# Fitting a nanobody to an Enterococcus DUF2187 protein

A phenylalanine on a β-strand is the landmark of this site on the DUF2187 domain-containing protein from Enterococcus, an aromatic ring on a surface otherwise rich in glutamates. The binder is a nanobody, and residues are numbered sequentially along each chain, not by an antibody scheme.

The target, possibly one domain of the protein: MASTYGFKSPQPSSLGERFSIGQEVFFEYNQETQLGIVKNKLNNSAIVKIIKSETEDLIDFTTVISYGDLVEPIM

The starting nanobody: QLQLVESGGGLVQAGGSLRLSCTASGSPDLMGWFRQGPGKEREFVAVIYGERNITYYVDSVKGRFTISRDNAKNTLYLQMNSLKSEDTAVYYCAAFELPYGLIRYWGKGTRVTVSS

Co-folded model of the target and the binder:
Amino acid sequence: MASTYGFKSPQPSSLGERFSIGQEVFFEYNQETQLGIVKNKLNNSAIVKIIKSETEDLIDFTTVISYGDLVEPIM
Amino acid sequence: QLQLVESGGGLVQAGGSLRLSCTASGSPDLMGWFRQGPGKEREFVAVIYGERNITYYVDSVKGRFTISRDNAKNTLYLQMNSLKSEDTAVYYCAAFELPYGLIRYWGKGTRVTVSS
């Protein structure tokens, strides 16, 4: 049996520490700029929900975006 | 290297209006305005993006500020109405190079002072 010692929840990388769940972010998806909300954080990427888009069918769509491809509006 | 140059700042009475301009040396899709008040961190004000000029504002300026742009002139605007003393800040034009979210461009800023 594999040991359960050392089991851990996923941890964001140091780049991911810039982002919080509930934070609004900009990113490119479908060759357009999207505004989304961070729903969850993975090691190297965030799970984001699109909240504003030129393509209305994308609103509420959830996708995975690398932390390096996100822009938070706050310095 | 994208260059951004702000203008239009000044001293204005509370309740007054100012229009800020930012001339860019290129046309990034995501542009916006940020501000830094005395002793405060730089904070988000407004952004504009997309072919239809989708806008997004911080709650404290909604209904008072309007972001717009003229893509033919590579110029970003911020119309500021019903100004309050808490709007006093240095206002910065910003542009973001997507999909590379770490690449960000800033102007030197233009000062807005709202007096009582």

At the outset, binder L30, V47 and Y49 gather around that ring, target F26. Binder residues 51 to 55 run along target K52 to E54, making backbone hydrogen bonds, while binder F34, F44, F96 and R104 meet the target loop from V71 to P73.

Structures and outcomes alike are computed rather than measured, each mutation's effect being inferred from a predicted interface. Every design is made from the best so far, which I call the template.

## Design 1: L30N, E51P and R104F

Binder L30 rests on target F26, the backbone of E51 hydrogen-bonds to target E54, and R104 forms a salt bridge with target E72. Once the binder acquires L30N, E51P and R104F, the complex is predicted to be less stable. No reliable pose emerges, so the contacts cannot say which mutation is responsible.

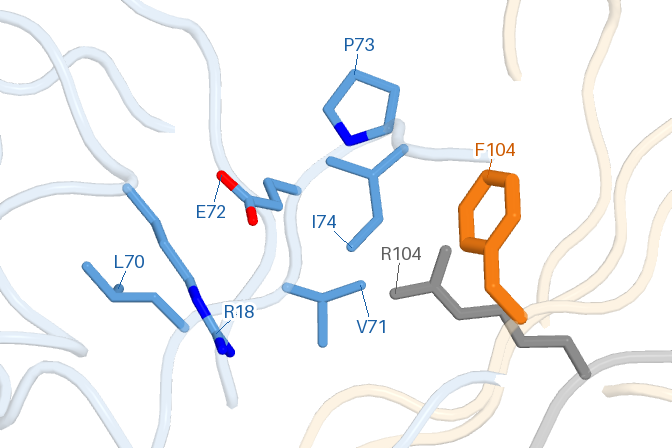
Binder R104F, with the old side chain gray and the new one orange, beside target R18 and L70 to I74 in blue. In every panel, a dashed line is a polar contact in that particular model; some don't hold up in repeat predictions, and the text doesn't count them.

## Design 2: L30N

Here only the leucine against target F26 changes. Swapped into the template, L30N impairs predicted binding. The asparagine cannot be placed with confidence, but I infer that this template depends on leucine's nonpolar contact with the ring.

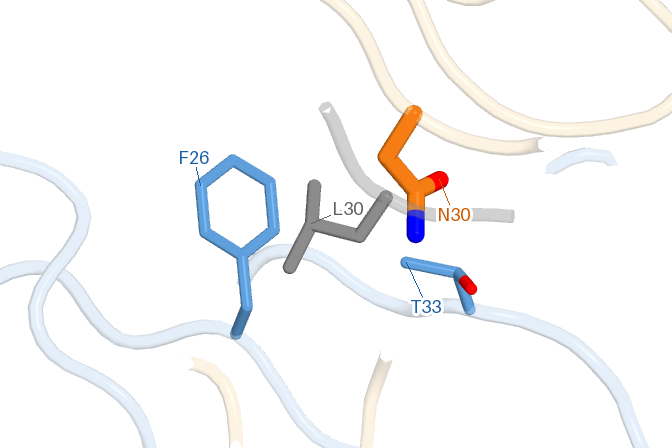
Binder L30N with target F26 and T33.

## Design 3: L30Y and P99K

The same leucine becomes tyrosine, and binder P99, which leans on target E28, becomes lysine. With L30Y and P99K, the binder is expected to bind less tightly. Ring stacking and a salt bridge are both imaginable, but there is no dependable structure to support either.

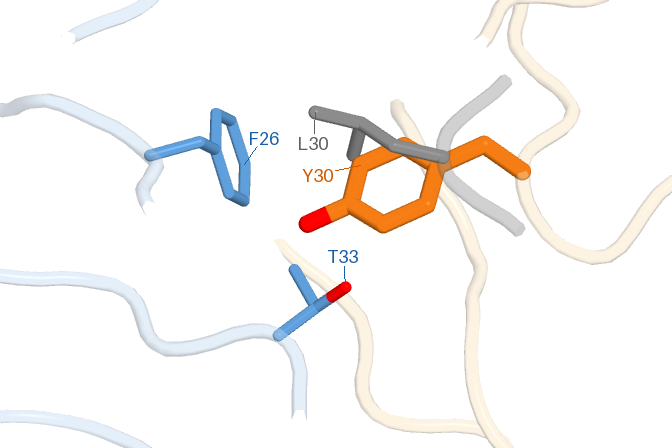
Binder L30Y with target F26 and T33.

## Design 4: L30V, G50N and Y56F

Besides the L30 contact with target F26, binder G50 grazes target E54, and Y56 hydrogen-bonds to target E24 while lying against target L35 and K52. The L30V, G50N, Y56F form is predicted to grip less tightly. Its pose is uncertain, though phenylalanine lacks tyrosine's hydrogen-bonding hydroxyl, which is one possible cost.

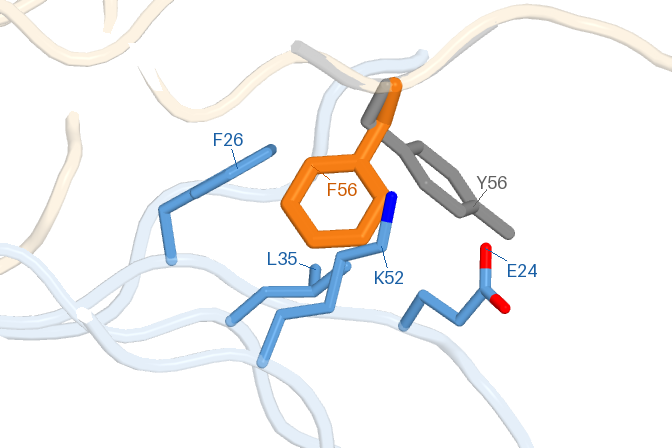
Binder Y56F, laid onto the template's pose, with target E24, F26, L35 and K52.

## Design 5: R52K and Y100F

Binder R52 hydrogen-bonds with target E54, and Y100 just brushes target G68. Computed against the template, R52K with Y100F comes out negative for binding. Both mutations are conservative, and without a trustworthy pose the loss goes unexplained.

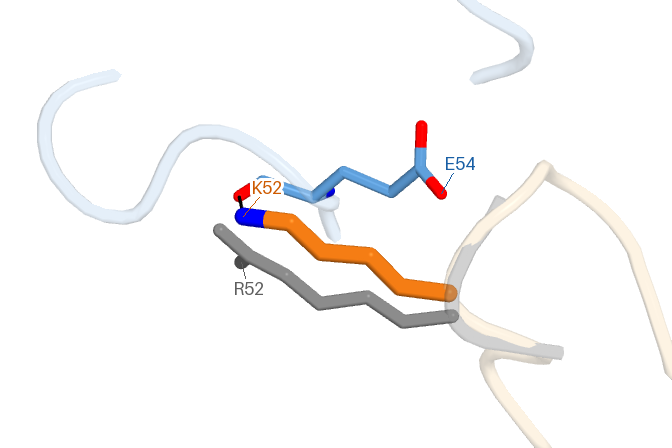
Binder R52K with target E54.

## Design 6: E51S and L102P

Binder E51 holds target E54 through its backbone, while L102 only skims target L15, R18 and G68. If the binder takes on E51S and L102P, the modelled complex is less stable. The docking is too uncertain to point to either mutation.

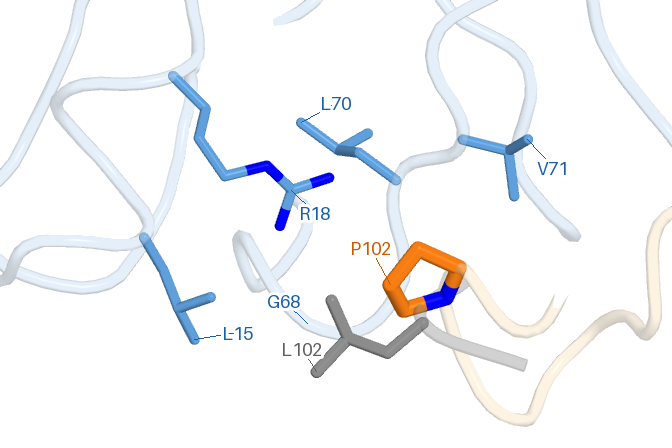
Binder L102P with target L15, R18, G68 and V71.

## Design 7: Y49F, R52E and R104K

Binder Y49 lies on target F26 and T33, R52 bonds with target E54, and R104 pairs with target E72 near the like charge of target R18. Introduced into the template, Y49F, R52E and R104K leave predicted binding about the same, so the starting sequence stays.

F49 additionally reaches target L35 and K52. However, E52 keeps only its backbone's bond, and K104 loses target E72 while remaining near target R18. Gains and losses may cancel.

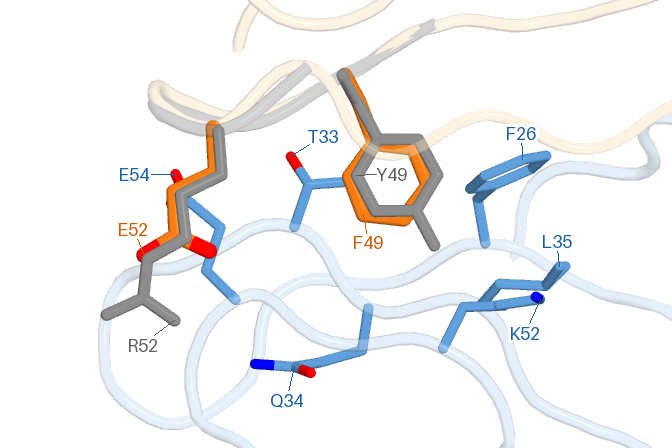
Binder Y49F and R52E with target F26, T33, L35, K52 and E54, the old binder laid onto the new pose.

## Design 8: L98N, L102Q and R104H

Binder L98 contacts target F27 and T33, L102 sits at the fringe of the interface, and R104 bridges to target E72. With L98N, L102Q and R104H, weaker binding is expected. There is no convincing pose to inspect, though replacing the nonpolar L98 with an amide is a plausible penalty.

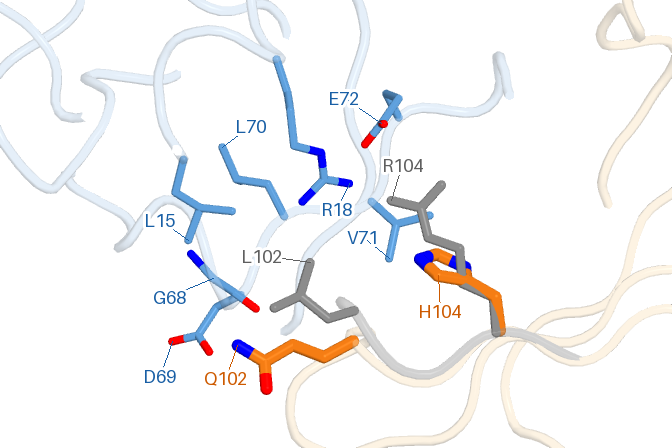
Binder L102Q and R104H, laid onto the template's pose, with target L15, R18 and G68 to E72.

## Design 9: Y49W, L102P and R104F

Binder Y49 covers target F26 and T33, L102 is hardly engaged, and R104 lies near both target E72 and R18. The Y49W, L102P, R104F form is predicted to grip more tightly, and it becomes the template.

W49 spans target F26, T33, L35 and K52 and hydrogen-bonds to the backbone of target T33. P102 meets target V71, and F104 lies against target V71 and M75. Broader nonpolar contact and relief of charge repulsion probably outweigh the loss of the salt bridge and of binder D29's bond to target T33. L102P and R104F each appeared in a losing design, so the company a mutation keeps matters.

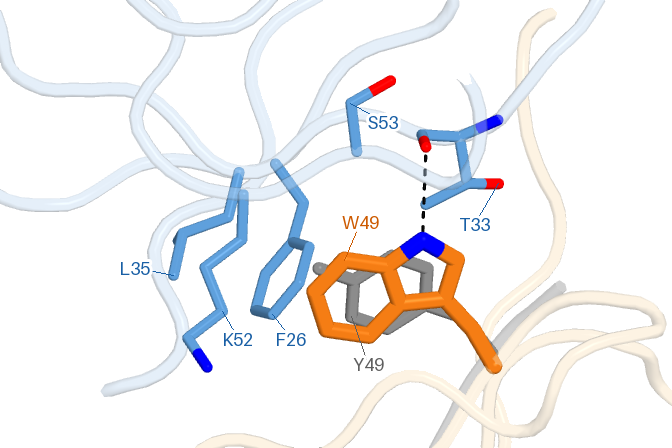
Binder Y49W with target F26, T33, L35 and K52.

## Design 10: L30Y, Y56F and G101D

Binder L30 still touches target F26, Y56 bonds to target E24, and G101 lightly meets target G68. Computed against the new template, L30Y, Y56F and G101D are strongly negative for binding. No credible pose results. Aspartate could be repelled by nearby target D69, but the other two mutations have also featured in earlier losses.

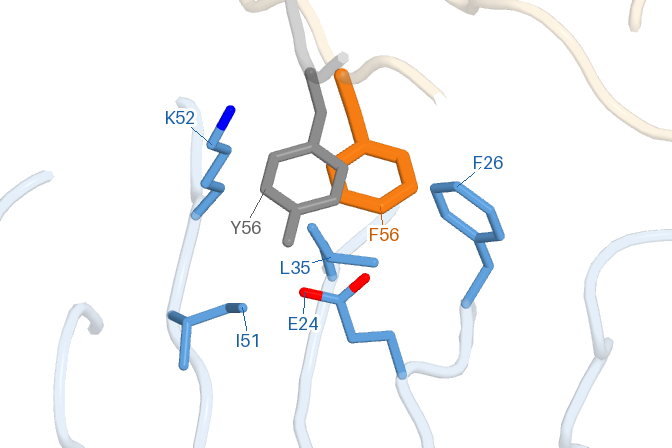
Binder Y56F with target E24, F26, L35 and K52.

## Design 11: L30N and I103T

Binder L30 sits against target F26, whereas I103 has no consistent partner on the target. Given L30N and I103T, the complex is predicted to be more stable, and both are carried forward.

N30 now touches and hydrogen-bonds to target T33. Binder L98 gains contact with target E28 and T33, and P102 with target D69. Yet L30N alone hurt the starting design. Perhaps W49 now covers the nonpolar patch well enough to free position 30 for a polar role, although I103T may also contribute by reshaping its loop.

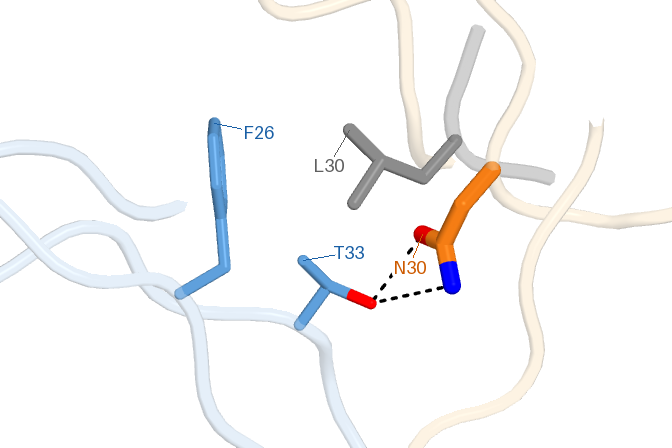
Binder L30N with target F26 and T33.

## Design 12: N30S and Y100N

Binder N30 bonds to target T33, and Y100 grazes target D69. Placed in the template, N30S and Y100N weaken modelled binding. S30 scarcely reaches target T33, N100 finds no stable contact, and binder I54 loses target S53. Serine may be too short for the hydrogen bond, but its effect is not isolated.

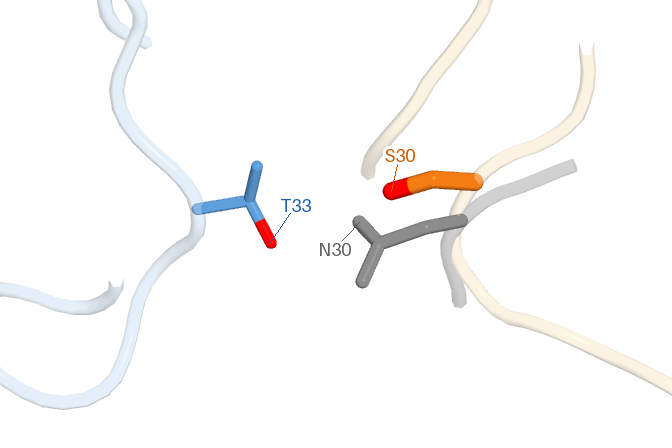
Binder N30S with target T33.

## Design 13: W49Y

Binder W49, stretching from target F26 and T33 to L35 and K52, returns to tyrosine. With W49Y, the binder is expected to bind less tightly. Tyrosine keeps target F26 and T33 but gives up the other two, along with the bond to the target backbone. This single mutation isolates tryptophan's advantage, which likely comes from its broad ring and NH donor.

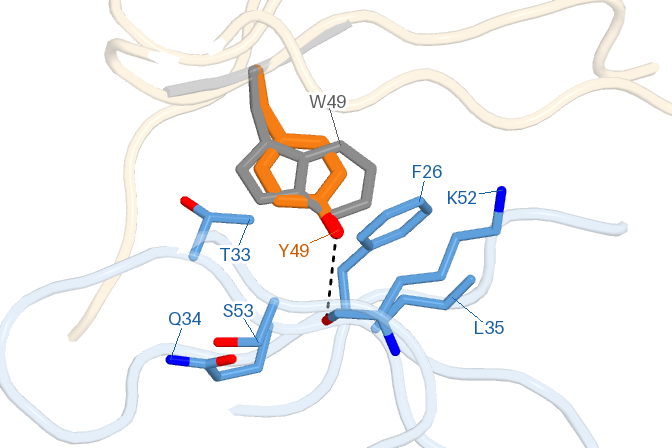
Binder W49Y with target F26, T33, L35 and K52, the old binder laid onto the new pose.

## Design 14: D29N and R52K

Binder D29 now only brushes target T33, while R52 hydrogen-bonds with target E54. The D29N, R52K form is predicted to hold the target more tightly and becomes the template.

N29 restores a hydrogen bond to target T33, and binder K52 keeps the bonds to target E54 while also nestling against it. Shedding a negative charge may help on this acidic surface. R52K was part of a loss in design 5, so I would not assume it helps alone.

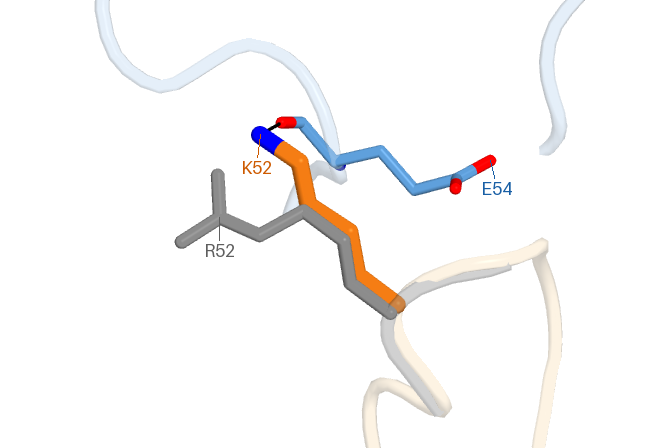
Binder R52K with target E54, the old binder laid onto the new pose.

## Design 15: V47Y and K52N

Binder V47 touches target F26, and binder K52 lies along target E54. Computed against the template, V47Y with K52N is unfavorable for binding.

Y47 keeps target F26, reaches target P73 and bonds to its backbone, but binder F44 loses that proline. N52 still bonds to target E54 without lying against it. The lost packing may outweigh the gains, which include binder F96 meeting target V71.

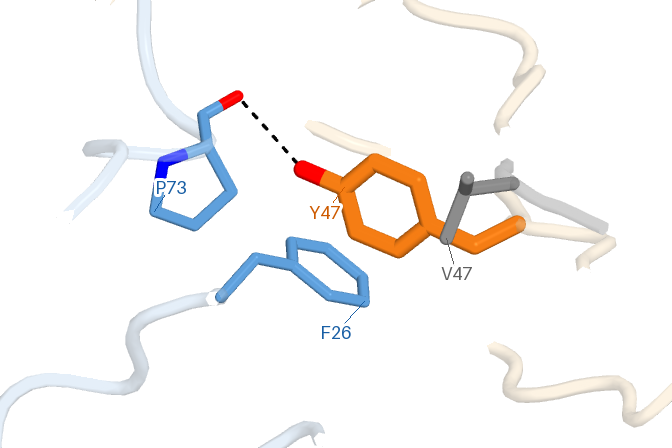
Binder V47Y with target F26 and P73.

## Design 16: W49Y and P99S

Binder W49 covers the patch around target F26, and P99 rests on target E28. Should the binder acquire W49Y and P99S, the complex is predicted to be less stable.

Y49 bonds to the backbone of target K52, and S99 to target E28. However, tryptophan's wider coverage is gone, binder F96 leaves target F26, and Y56 trades target K52 for target F26 and P73. W49Y alone was unfavorable, so this says little about serine.

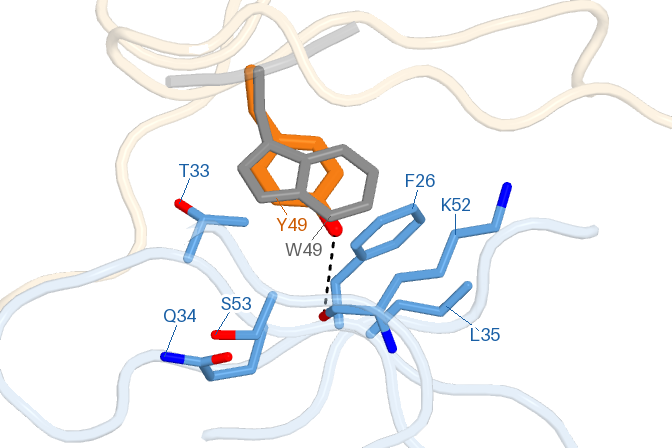
Binder W49Y with target F26, T33, L35 and K52.

## Design 17: I54L

Binder I54 lies across target K52, S53 and E54. Swapped into the template, I54L boosts predicted binding and is kept. Leucine retains target S53 and E54 but not target K52, and binder Y56 exchanges target K52 for target F26. Moving the side chain's branch outward may let its neighbors settle better, but the contacts do not clearly explain the gain.

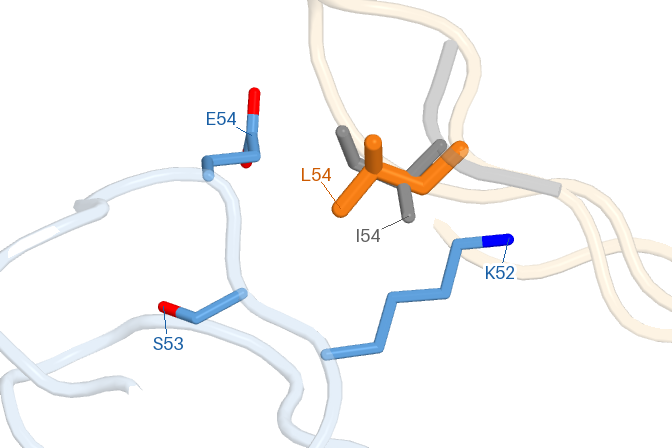
Binder I54L with target K52, S53 and E54.

## Design 18: L54F and F96R

Binder L54 contacts target S53 and E54, and F96 now sits against target F26. With L54F and F96R, the binder is expected to bind far less tightly.

F54 adds target K52, and R96 forms a salt bridge with target E28, but the pose shifts. Although binder F44 gains target I74, L98 loses target F27 and E28, and binder K52 loses its bond to the backbone of target E54. The new charge pair probably cannot repay the disrupted packing, though either mutation could drive the shift.

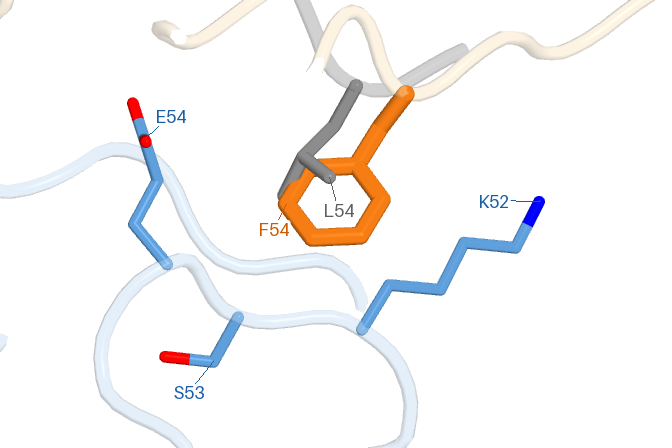
Binder L54F with target K52, S53 and E54.

## What this target wants

The best overall is design 17, carrying D29N, L30N, Y49W, R52K, I54L, L102P, I103T and R104F. It is predicted to bind far better than the start, with moderate confidence in the modelled interface.

Its sequence: QLQLVESGGGLVQAGGSLRLSCTASGSPNNMGWFRQGPGKEREFVAVIWGEKNLTYYVDSVKGRFTISRDNAKNTLYLQMNSLKSEDTAVYYCAAFELPYGPTFYWGKGTRVTVSS

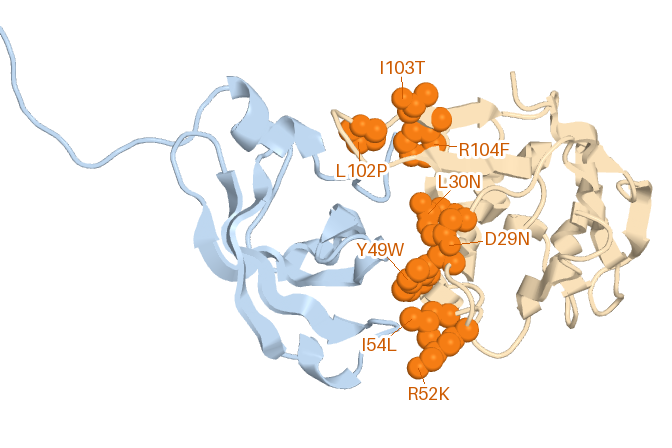
The whole final complex, target pale blue and binder pale orange, with side chains that differ from the start as orange spheres.

The predictions favor a nonpolar cluster around target F26, built from binder V47, W49, Y56 and F96, with Y56 also bonding to target E24. Tryptophan at 49 and leucine at 54 have the cleanest support, each from a single mutation. That leucine and binder K52 lie against the target's S53–E54 loop, alongside the backbone hydrogen bonds.

On evidence from combined mutations, the predictions also favor asparagines at 29 and 30 for bonding to target T33, the latter only in a template that already has W49, P102 and F104. Nonpolar side chains suit the remaining surface, with binder L98 and P99 over target F27 and E28, and binder F34, F44, P102 and F104 along target V71 to M75.

They argue against returning position 49 to tyrosine and, less certainly, against removing the Y56 hydroxyl, enlarging 47 or 54, or making 96 or 98 polar. Here a new hydrogen bond or salt bridge generally looks a poor trade when it costs established packing.